The target is the Arabidopsis thaliana hydroxyproline O-galactosyltransferase GALT6: NIMELPCGLTLGSHITVVGKPRAAHSEKDPKISMLKEGDEAVKVSQFKLELQGLKAVEGEEPPRILHLNPRLKGDWSGKPVIEQNTCYRMQWGSAQRCEGWRSRDDEETVDGQVKCEKWARDDSITSKEEESSKAASWWLSRLIGRSKKVTVEWPFPFTVDKLFVLTLSAGLEGYHVSVDGKHVTSFPYRTGFTLEDATGLTINGDIDVHSVFAG

The starting binder is a nanobody: QLQLQESGPGLVKPSETLSLTCTVSGGSISSGGYYWGWIRQPPGKGLEWIGHIDYSGSTYYNPSLENRVTISVDTSKNQFSLKLSSVTAADTAVYYCARGRFDSWNEVLFDYRGQGTLVTVSS

The predicted pose of the binder on its target:
Amino acid sequence: NIMELPCGLTLGSHITVVGKPRAAHSEKDPKISMLKEGDEAVKVSQFKLELQGLKAVEGEEPPRILHLNPRLKGDWSGKPVIEQNTCYRMQWGSAQRCEGWRSRDDEETVDGQVKCEKWARDDSITSKEEESSKAASWWLSRLIGRSKKVTVEWPFPFTVDKLFVLTLSAGLEGYHVSVDGKHVTSFPYRTGFTLEDATGLTINGDIDVHSVFAG
Amino acid sequence: QLQLQESGPGLVKPSETLSLTCTVSGGSISSGGYYWGWIRQPPGKGLEWIGHIDYSGSTYYNPSLENRVTISVDTSKNQFSLKLSSVTAADTAVYYCARGRFDSWNEVLFDYRGQGTLVTVSS
Repeated sequence: NIMELPCGLTLGSHITVVGKPRAAHSEKDPKISMLKEGDEAVKVSQFKLELQGLKAVEGEEPPRILHLNPRLKGDWSGKPVIEQNTCYRMQWGSAQRCEGWRSRDDEETVDGQVKCEKWARDDSITSKEEESSKAASWWLSRLIGRSKKVTVEWPFPFTVDKLFVLTLSAGLEGYHVSVDGKHVTSFPYRTGFTLEDATGLTINGDIDVHSVFAG
Repeated sequence: QLQLQESGPGLVKPSETLSLTCTVSGGSISSGGYYWGWIRQPPGKGLEWIGHIDYSGSTYYNPSLENRVTISVDTSKNQFSLKLSSVTAADTAVYYCARGRFDSWNEVLFDYRGQGTLVTVSS
């Protein structure tokens, strides 16, 4: 574990992680994506932050009360996403996926906060401005009603090689994750786990961890 | 809605081969991105991964069992199976078949599991 939590967490506890995501690397077995035909590799950059709980049985691995998995590159959707889940006795629960603009306004809230905040859409018109007017198919798409909206959105919360400050806090109804002072995701508590059961924190993957504090 | 059902004899004599089949319904065993495996829980002990087979046909076994384990797939019946040879009383356990989704962490974890079947090794 990067941090031991000998008394677990209590309401209002928070953990701060300062880290820097690493650049994507080539992966021939990219587990979170499917390789296309041939031996093509996929560029992957992802990391996970996990709260460990109490073992169900001596000799088993501790459960993962919270598995927080930002995927900067390499997810099967082709877009950056953040996935959250629990894992208990070798079995994943139902994943919560935060996909940016596709987060629904009618989703349940956790302590009054949405489970997934929105960030930039994958079809941003801004990225197409440098290609304007060169392709005939591009002009045709504009004529037949394809919108060229410019959406003012904030970016995916993590950027390769850019230092971030992540705060994980324990609320009444669930965990709340903020990055650089902005809410990103909330994960409701799942049956069978209490805050006092969270005994450790681990961080792994394409990330350089600079510091971890409890406060 | 994916469902997994174990089947096979509940009693096996020592030194013989334990043979179980998992029938998959509500999904295809040939779908990419998944692996299909077996875990067990001996009485009073924790869960133990036995092995799995991935979508490419590659098999992976728990090193403590690997010389006795065979996992195979019958795609025409949408089934996969376990054979564990030379069993002893230590192999008495509840056996579960399961499906896992790959992640990039090289971990063997499952998202669906059968109800389990007790296999007793006894003369």

Residues are numbered sequentially along each chain shown, not by an antibody scheme. The site is built largely from strands and loops, and the binder reaches it mainly through CDR3. There, Trp105 lies against target Gln46, Phe47, Lys48 and Gly205, and Glu107 forms salt bridges with target Lys48 and Arg64. Binder Leu109 nestles against target Cys87, Met90 and Trp92, while Phe110 pairs its backbone with those of the last two. From the framework, Ile39 meets target Met90, and Leu47 meets target Glu60 and Arg89.

All structures and outcomes here come from computational prediction, not from measurement.

## Trial 1: Position 102

What happens when Phe102Glu trades a CDR3 ring for an acid? Predicted affinity rises. The phenylalanine rests against target Lys31, whereas the glutamate only grazes Lys31, Ile32 and Ser33. A negative charge near the lysine may make up for the lost packing. This variant becomes the working design.

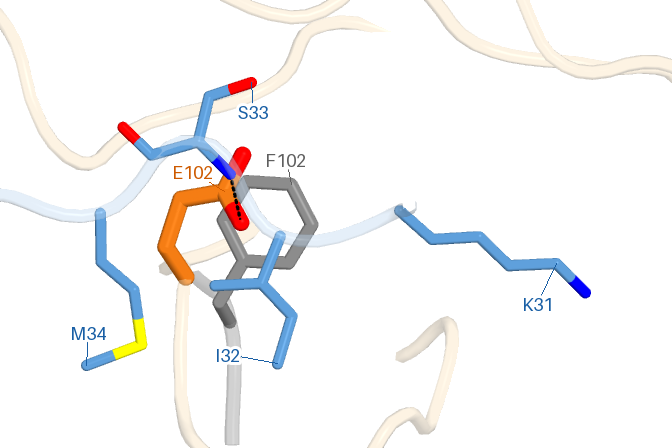
Phe102Glu beside target Lys31 to Met34, with the old side chain gray, the new one orange and target residues blue. Only one of the repeated predictions is pictured each time, with dashes for its possible hydrogen bonds; the text follows the consensus of the predictions, so the two can differ.

## Trial 2: Positions 102 and 107

How does Glu102Tyr fare alongside Glu107Asp? The pair ranks worse, and the working design stands. Tyr102 leans on target Lys31, but Asp107 keeps only the salt bridge to target Arg64, perhaps being too short to reach Lys48 as well. New contacts from binder Arg101 to target Met34 and from binder Asp103 to target Arg64 apparently do not compensate.

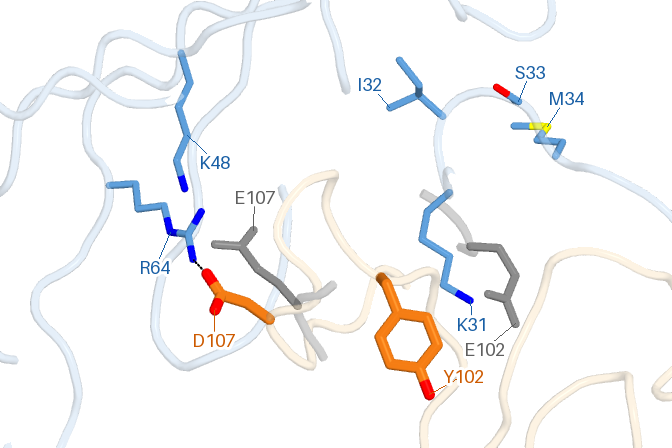
Glu107Asp and Glu102Tyr, with target Lys31, Met34, Lys48 and Arg64.

## Trial 3: Positions 100 and 102

What about two tyrosines in CDR3, Gly100Tyr and Glu102Tyr? Predicted affinity falls sharply, and both are dropped. Tyr102 again meets target Lys31, while position 100 has no lasting target contact before or after. Framework Ile39 loses target Met90, and framework Arg113 loses its hydrogen bond to target Gln91. The loop may need the small, flexible glycine to sit properly.

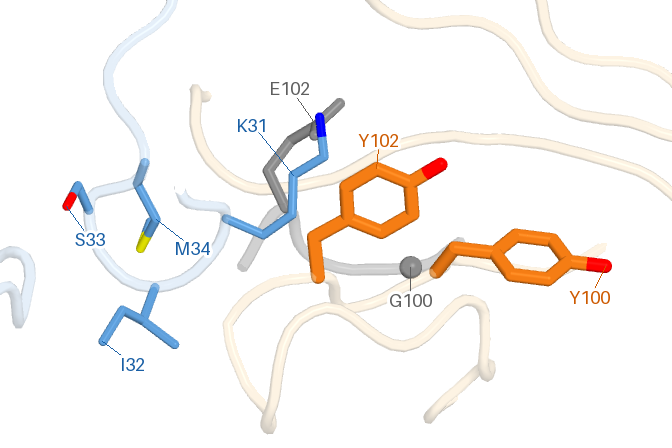
Glu102Tyr and Gly100Tyr, shown with target Lys31 to Met34.

## Trial 4: Positions 102 and 104

And if Glu102Tyr comes with Ser104Ala, also in CDR3? This combination ranks better and becomes the working design. Tyr102 lies against target Lys31 and Met34, and position 104 exchanges a hydrogen bond to target Gln46 for packing against Ile32. Nonpolar contact seems to suit this patch, though the gain cannot be assigned to either mutation alone.

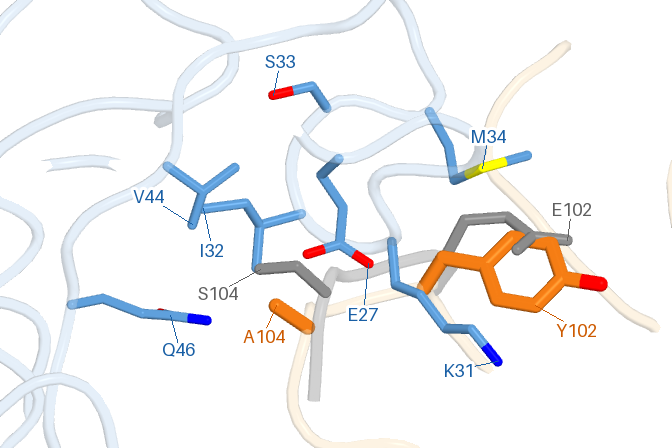
Ser104Ala and Glu102Tyr, with target Lys31, Ile32, Met34 and Gln46.

## Trial 5: Positions 104 and 108

What follows from Ala104Ser together with Val108Ile, further along CDR3? The pair probably ranks worse and is not kept. Ser104 hydrogen-bonds to target Glu27 and Gln46 but gives up Ile32, and binder Tyr102 comes away from target Lys31. Either residue at 108 merely brushes target Met90, so lost packing around 102 and 104 is the likelier cost.

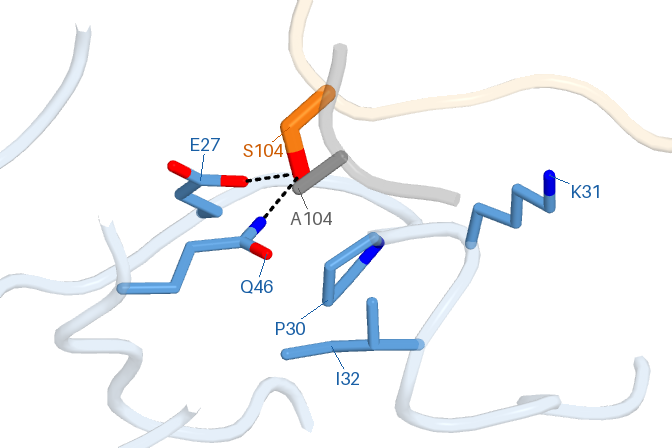
Ala104Ser, with target Glu27, Lys31, Ile32 and Gln46.

## Trial 6: Positions 100 and 104

How does the design respond to Gly100Asp with Ala104Ser? The change is predicted to be strongly deleterious and is discarded. The binder shifts on the target, Ser104 only skims target Glu27 in place of alanine's contact with Ile32, and framework Ile39 again leaves target Met90. Asp100 finds no steady partner on the target, so any harm it does is presumably through loop shape.

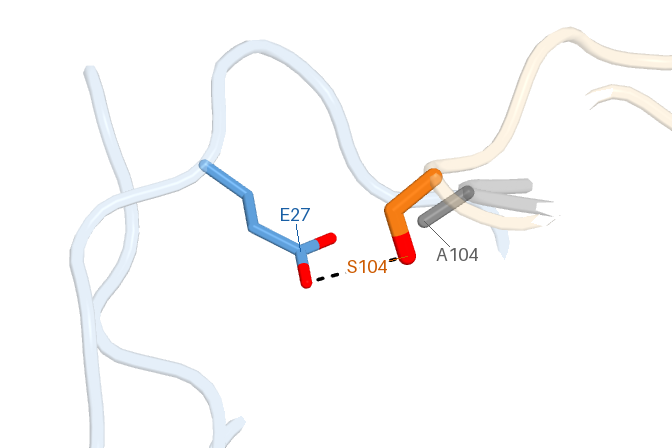
Ala104Ser near target Glu27, with the old binder laid onto the new pose.

## Trial 7: Threonine and serine

What do two small hydroxyl side chains bring, through Tyr102Thr and Ala104Ser? Predicted affinity falls, so Tyr102 and Ala104 stay. Thr102 reaches target Lys31 but not Met34, and Ser104 swaps target Ile32 for a hydrogen bond to Gln46. Reduced nonpolar contact here could explain the result, even though framework Leu47 gains packing against target Glu60.

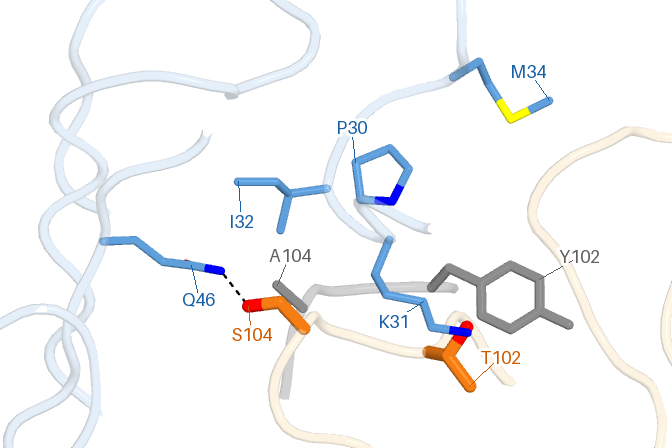
Ala104Ser and Tyr102Thr, with target Lys31, Ile32, Met34 and Gln46.

## Trial 8: Position 33

What does Gly33Ser do in CDR1? It is predicted to be neutral and is not carried forward. Both residues sit at the fringe of target Met34. Elsewhere, binder Tyr55 picks up target Leu35 and Lys36, and binder Leu47 settles against target Glu60, while binder Trp105 loses target Asn204, with no evident net effect.

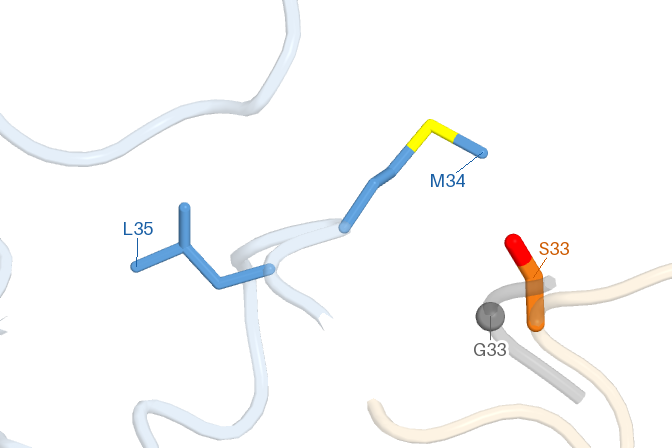
Gly33Ser beside target Met34 and Leu35.

## Trial 9: Positions 102 to 104

What if three CDR3 neighbors change at once, as Tyr102Thr, Asp103Tyr and Ala104Ser? The variant ranks far worse and is set aside. Tyr103 packs against target Arg71 and Trp76, where the aspartate only skirts Lys31, Ile32 and Trp92. But positions 102 and 104 are left with glancing contacts, and binder Phe110 loses its packing against target Met90. The new ring may draw the loop off its supports.

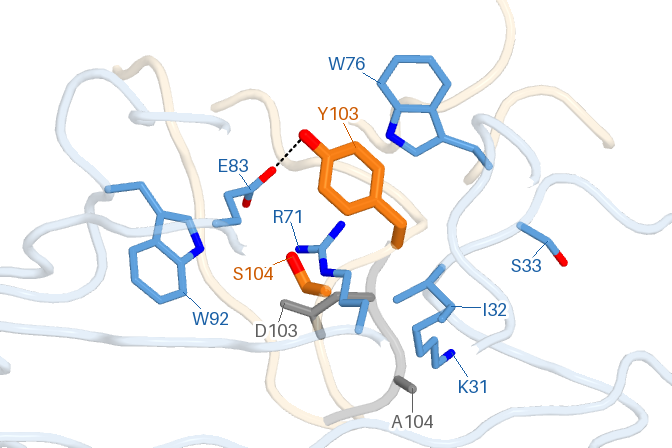
Asp103Tyr and Ala104Ser, with target Ile32, Arg71, Trp76 and Trp92.

## Trial 10: Positions 33 and 104

How do the larger side chains of Gly33His and Ala104Leu fare? They are predicted to be beneficial, and both enter the working design. His33, like glycine, scarcely reaches target Met34. Leu104 keeps alanine's contact with target Ile32, adds Ser33, Val44, Gln46 and Gly74, and makes a backbone hydrogen bond to Gln46. Filling this hollow is a plausible reason, although leucine is not tested alone.

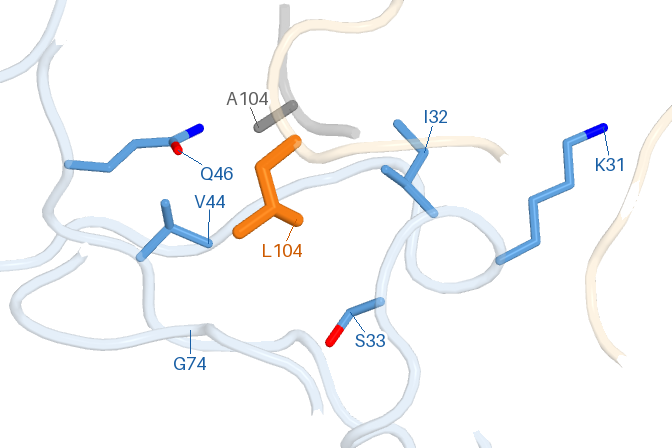
Ala104Leu among target Ile32, Ser33, Val44, Gln46 and Gly74.

## Trial 11: Positions 33, 103 and 104

Where do His33Gly, Asp103Glu and Leu104Pro take the design? Predicted affinity falls steeply, and none is kept. Position 33 stays peripheral and Glu103 gains a hydrogen bond to target Trp92, but Pro104 retains only packing against target Gln46. Binder Trp105 loses its hydrogen bonds to target Gln46 and Asn69, and binder Arg101 approaches the like-charged target Arg71. Proline, rigid and lacking a backbone NH, may distort the loop.

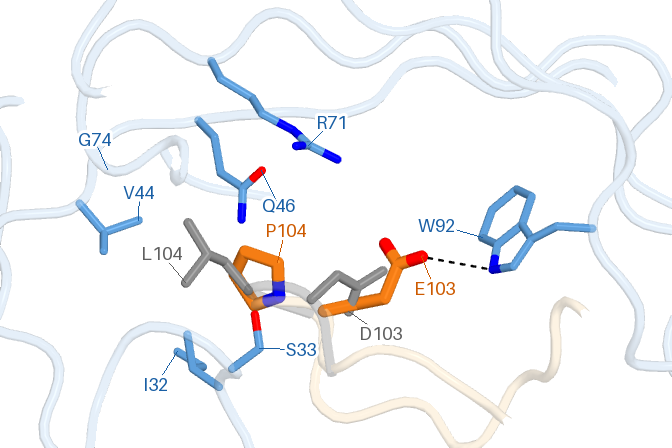
Leu104Pro and Asp103Glu, with target Ile32, Gln46, Arg71 and Trp92.

## Trial 12: Positions 32 and 112

What comes of Gly32Arg in CDR1 with Tyr112His in CDR3? The variant ranks about the same, leaving the working design unchanged. Neither original residue holds a target contact. Arg32 forms a salt bridge with target Glu37 and a hydrogen bond to the Met34 backbone, while His112 grazes target Gln91. Such polar contacts at the rim may only repay the cost of displacing water.

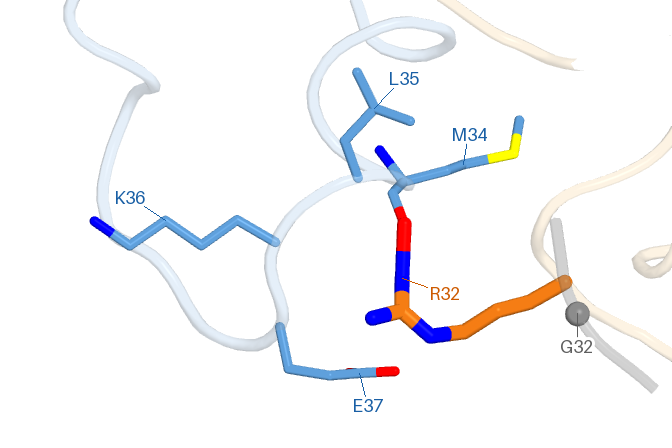
Gly32Arg near target Met34 to Glu37, with the old binder laid onto the new pose.

## Trial 13: Positions 102 and 105

What is the effect of changing ring sizes with Tyr102Trp and Trp105Phe? The pair is predicted to be deleterious and is dropped. Position 102 moves from target Lys31 to Met34, Asp75 and Trp76. Phe105 still covers target Gln46, Phe47 and Lys48, but loses Asn69, Gly205 and the hydrogen bond to Gln46, as might be expected of a smaller ring with no NH. New contacts from binder Tyr35, His52 and Asp54 to target Lys31 through Ser33 seem not to make up the difference.

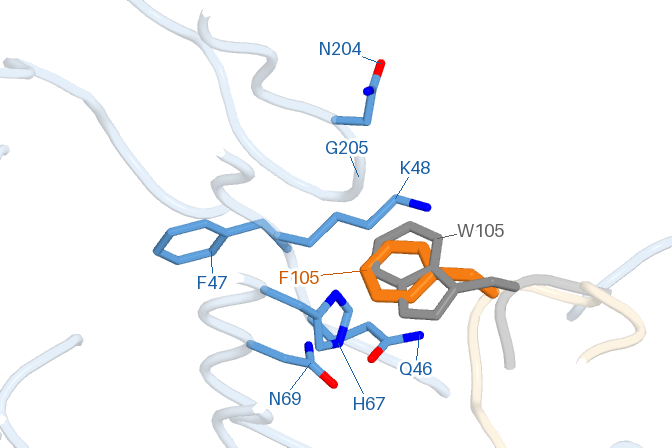
Trp105Phe, with target Gln46, Phe47, Lys48, Asn69 and Gly205.

## Trial 14: Positions 33, 52 and 104

And what about smaller side chains, with His33Gly, His52Ser in CDR2, and Leu104Ser? The variant ranks worse and is not adopted. Position 33 remains marginal, and 52 has no steady target contact either way. Ser104 hydrogen-bonds to target Gln46 without leucine's broad packing, and binder Trp105 again loses its bonds to target Gln46 and Asn69. Leucine may therefore help to seat its neighbor.

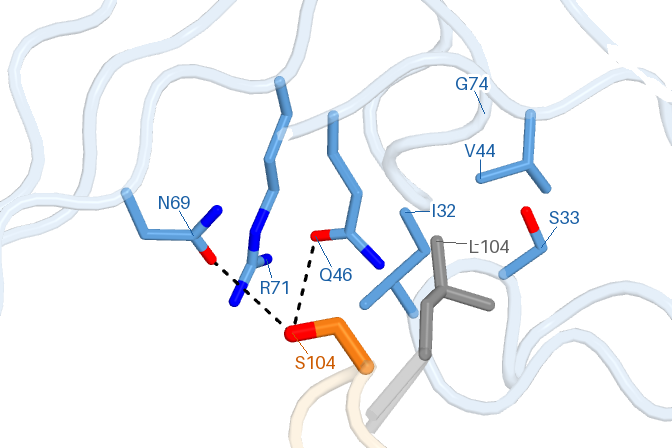
Leu104Ser, with target Ile32, Val44, Gln46, Asn69 and Gly74.

## What the predictions favor

The best design comes from trial 10, carries Gly33His, Phe102Tyr and Ser104Leu, and ranks far better than the start: QLQLQESGPGLVKPSETLSLTCTVSGGSISSGHYYWGWIRQPPGKGLEWIGHIDYSGSTYYNPSLENRVTISVDTSKNQFSLKLSSVTAADTAVYYCARGRYDLWNEVLFDYRGQGTLVTVSS

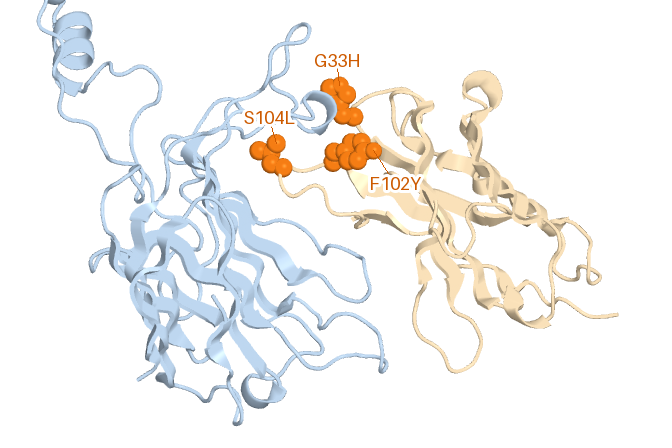
The whole final complex, with the target pale blue, the binder pale orange and side chains that differ from the start as orange spheres.

The predictions favor a binder whose CDR3 carries the interface. They point to a sizeable nonpolar residue such as leucine at 104, against target Ile32 and Val44, and to tryptophan at 105, which both packs and hydrogen-bonds. At 107 they suggest an acid long enough to bridge target Lys48 and Arg64. Tyrosine serves at 102, although glutamate's advantage over phenylalanine suggests that a ring is not essential. Most of these preferences are inferred from combined mutations. Binder Leu109 and Phe110, never varied, join framework Ile39 and Trp49 in a hydrophobic cluster around target Met90.

The modelled results argue against replacing binder Gly100, and against combinations that put serine or proline at 104 or tyrosine at 103. Added polar contacts around CDR1 bring no clear predicted gain, and new contacts elsewhere do not appear to repay a loosened CDR3 core.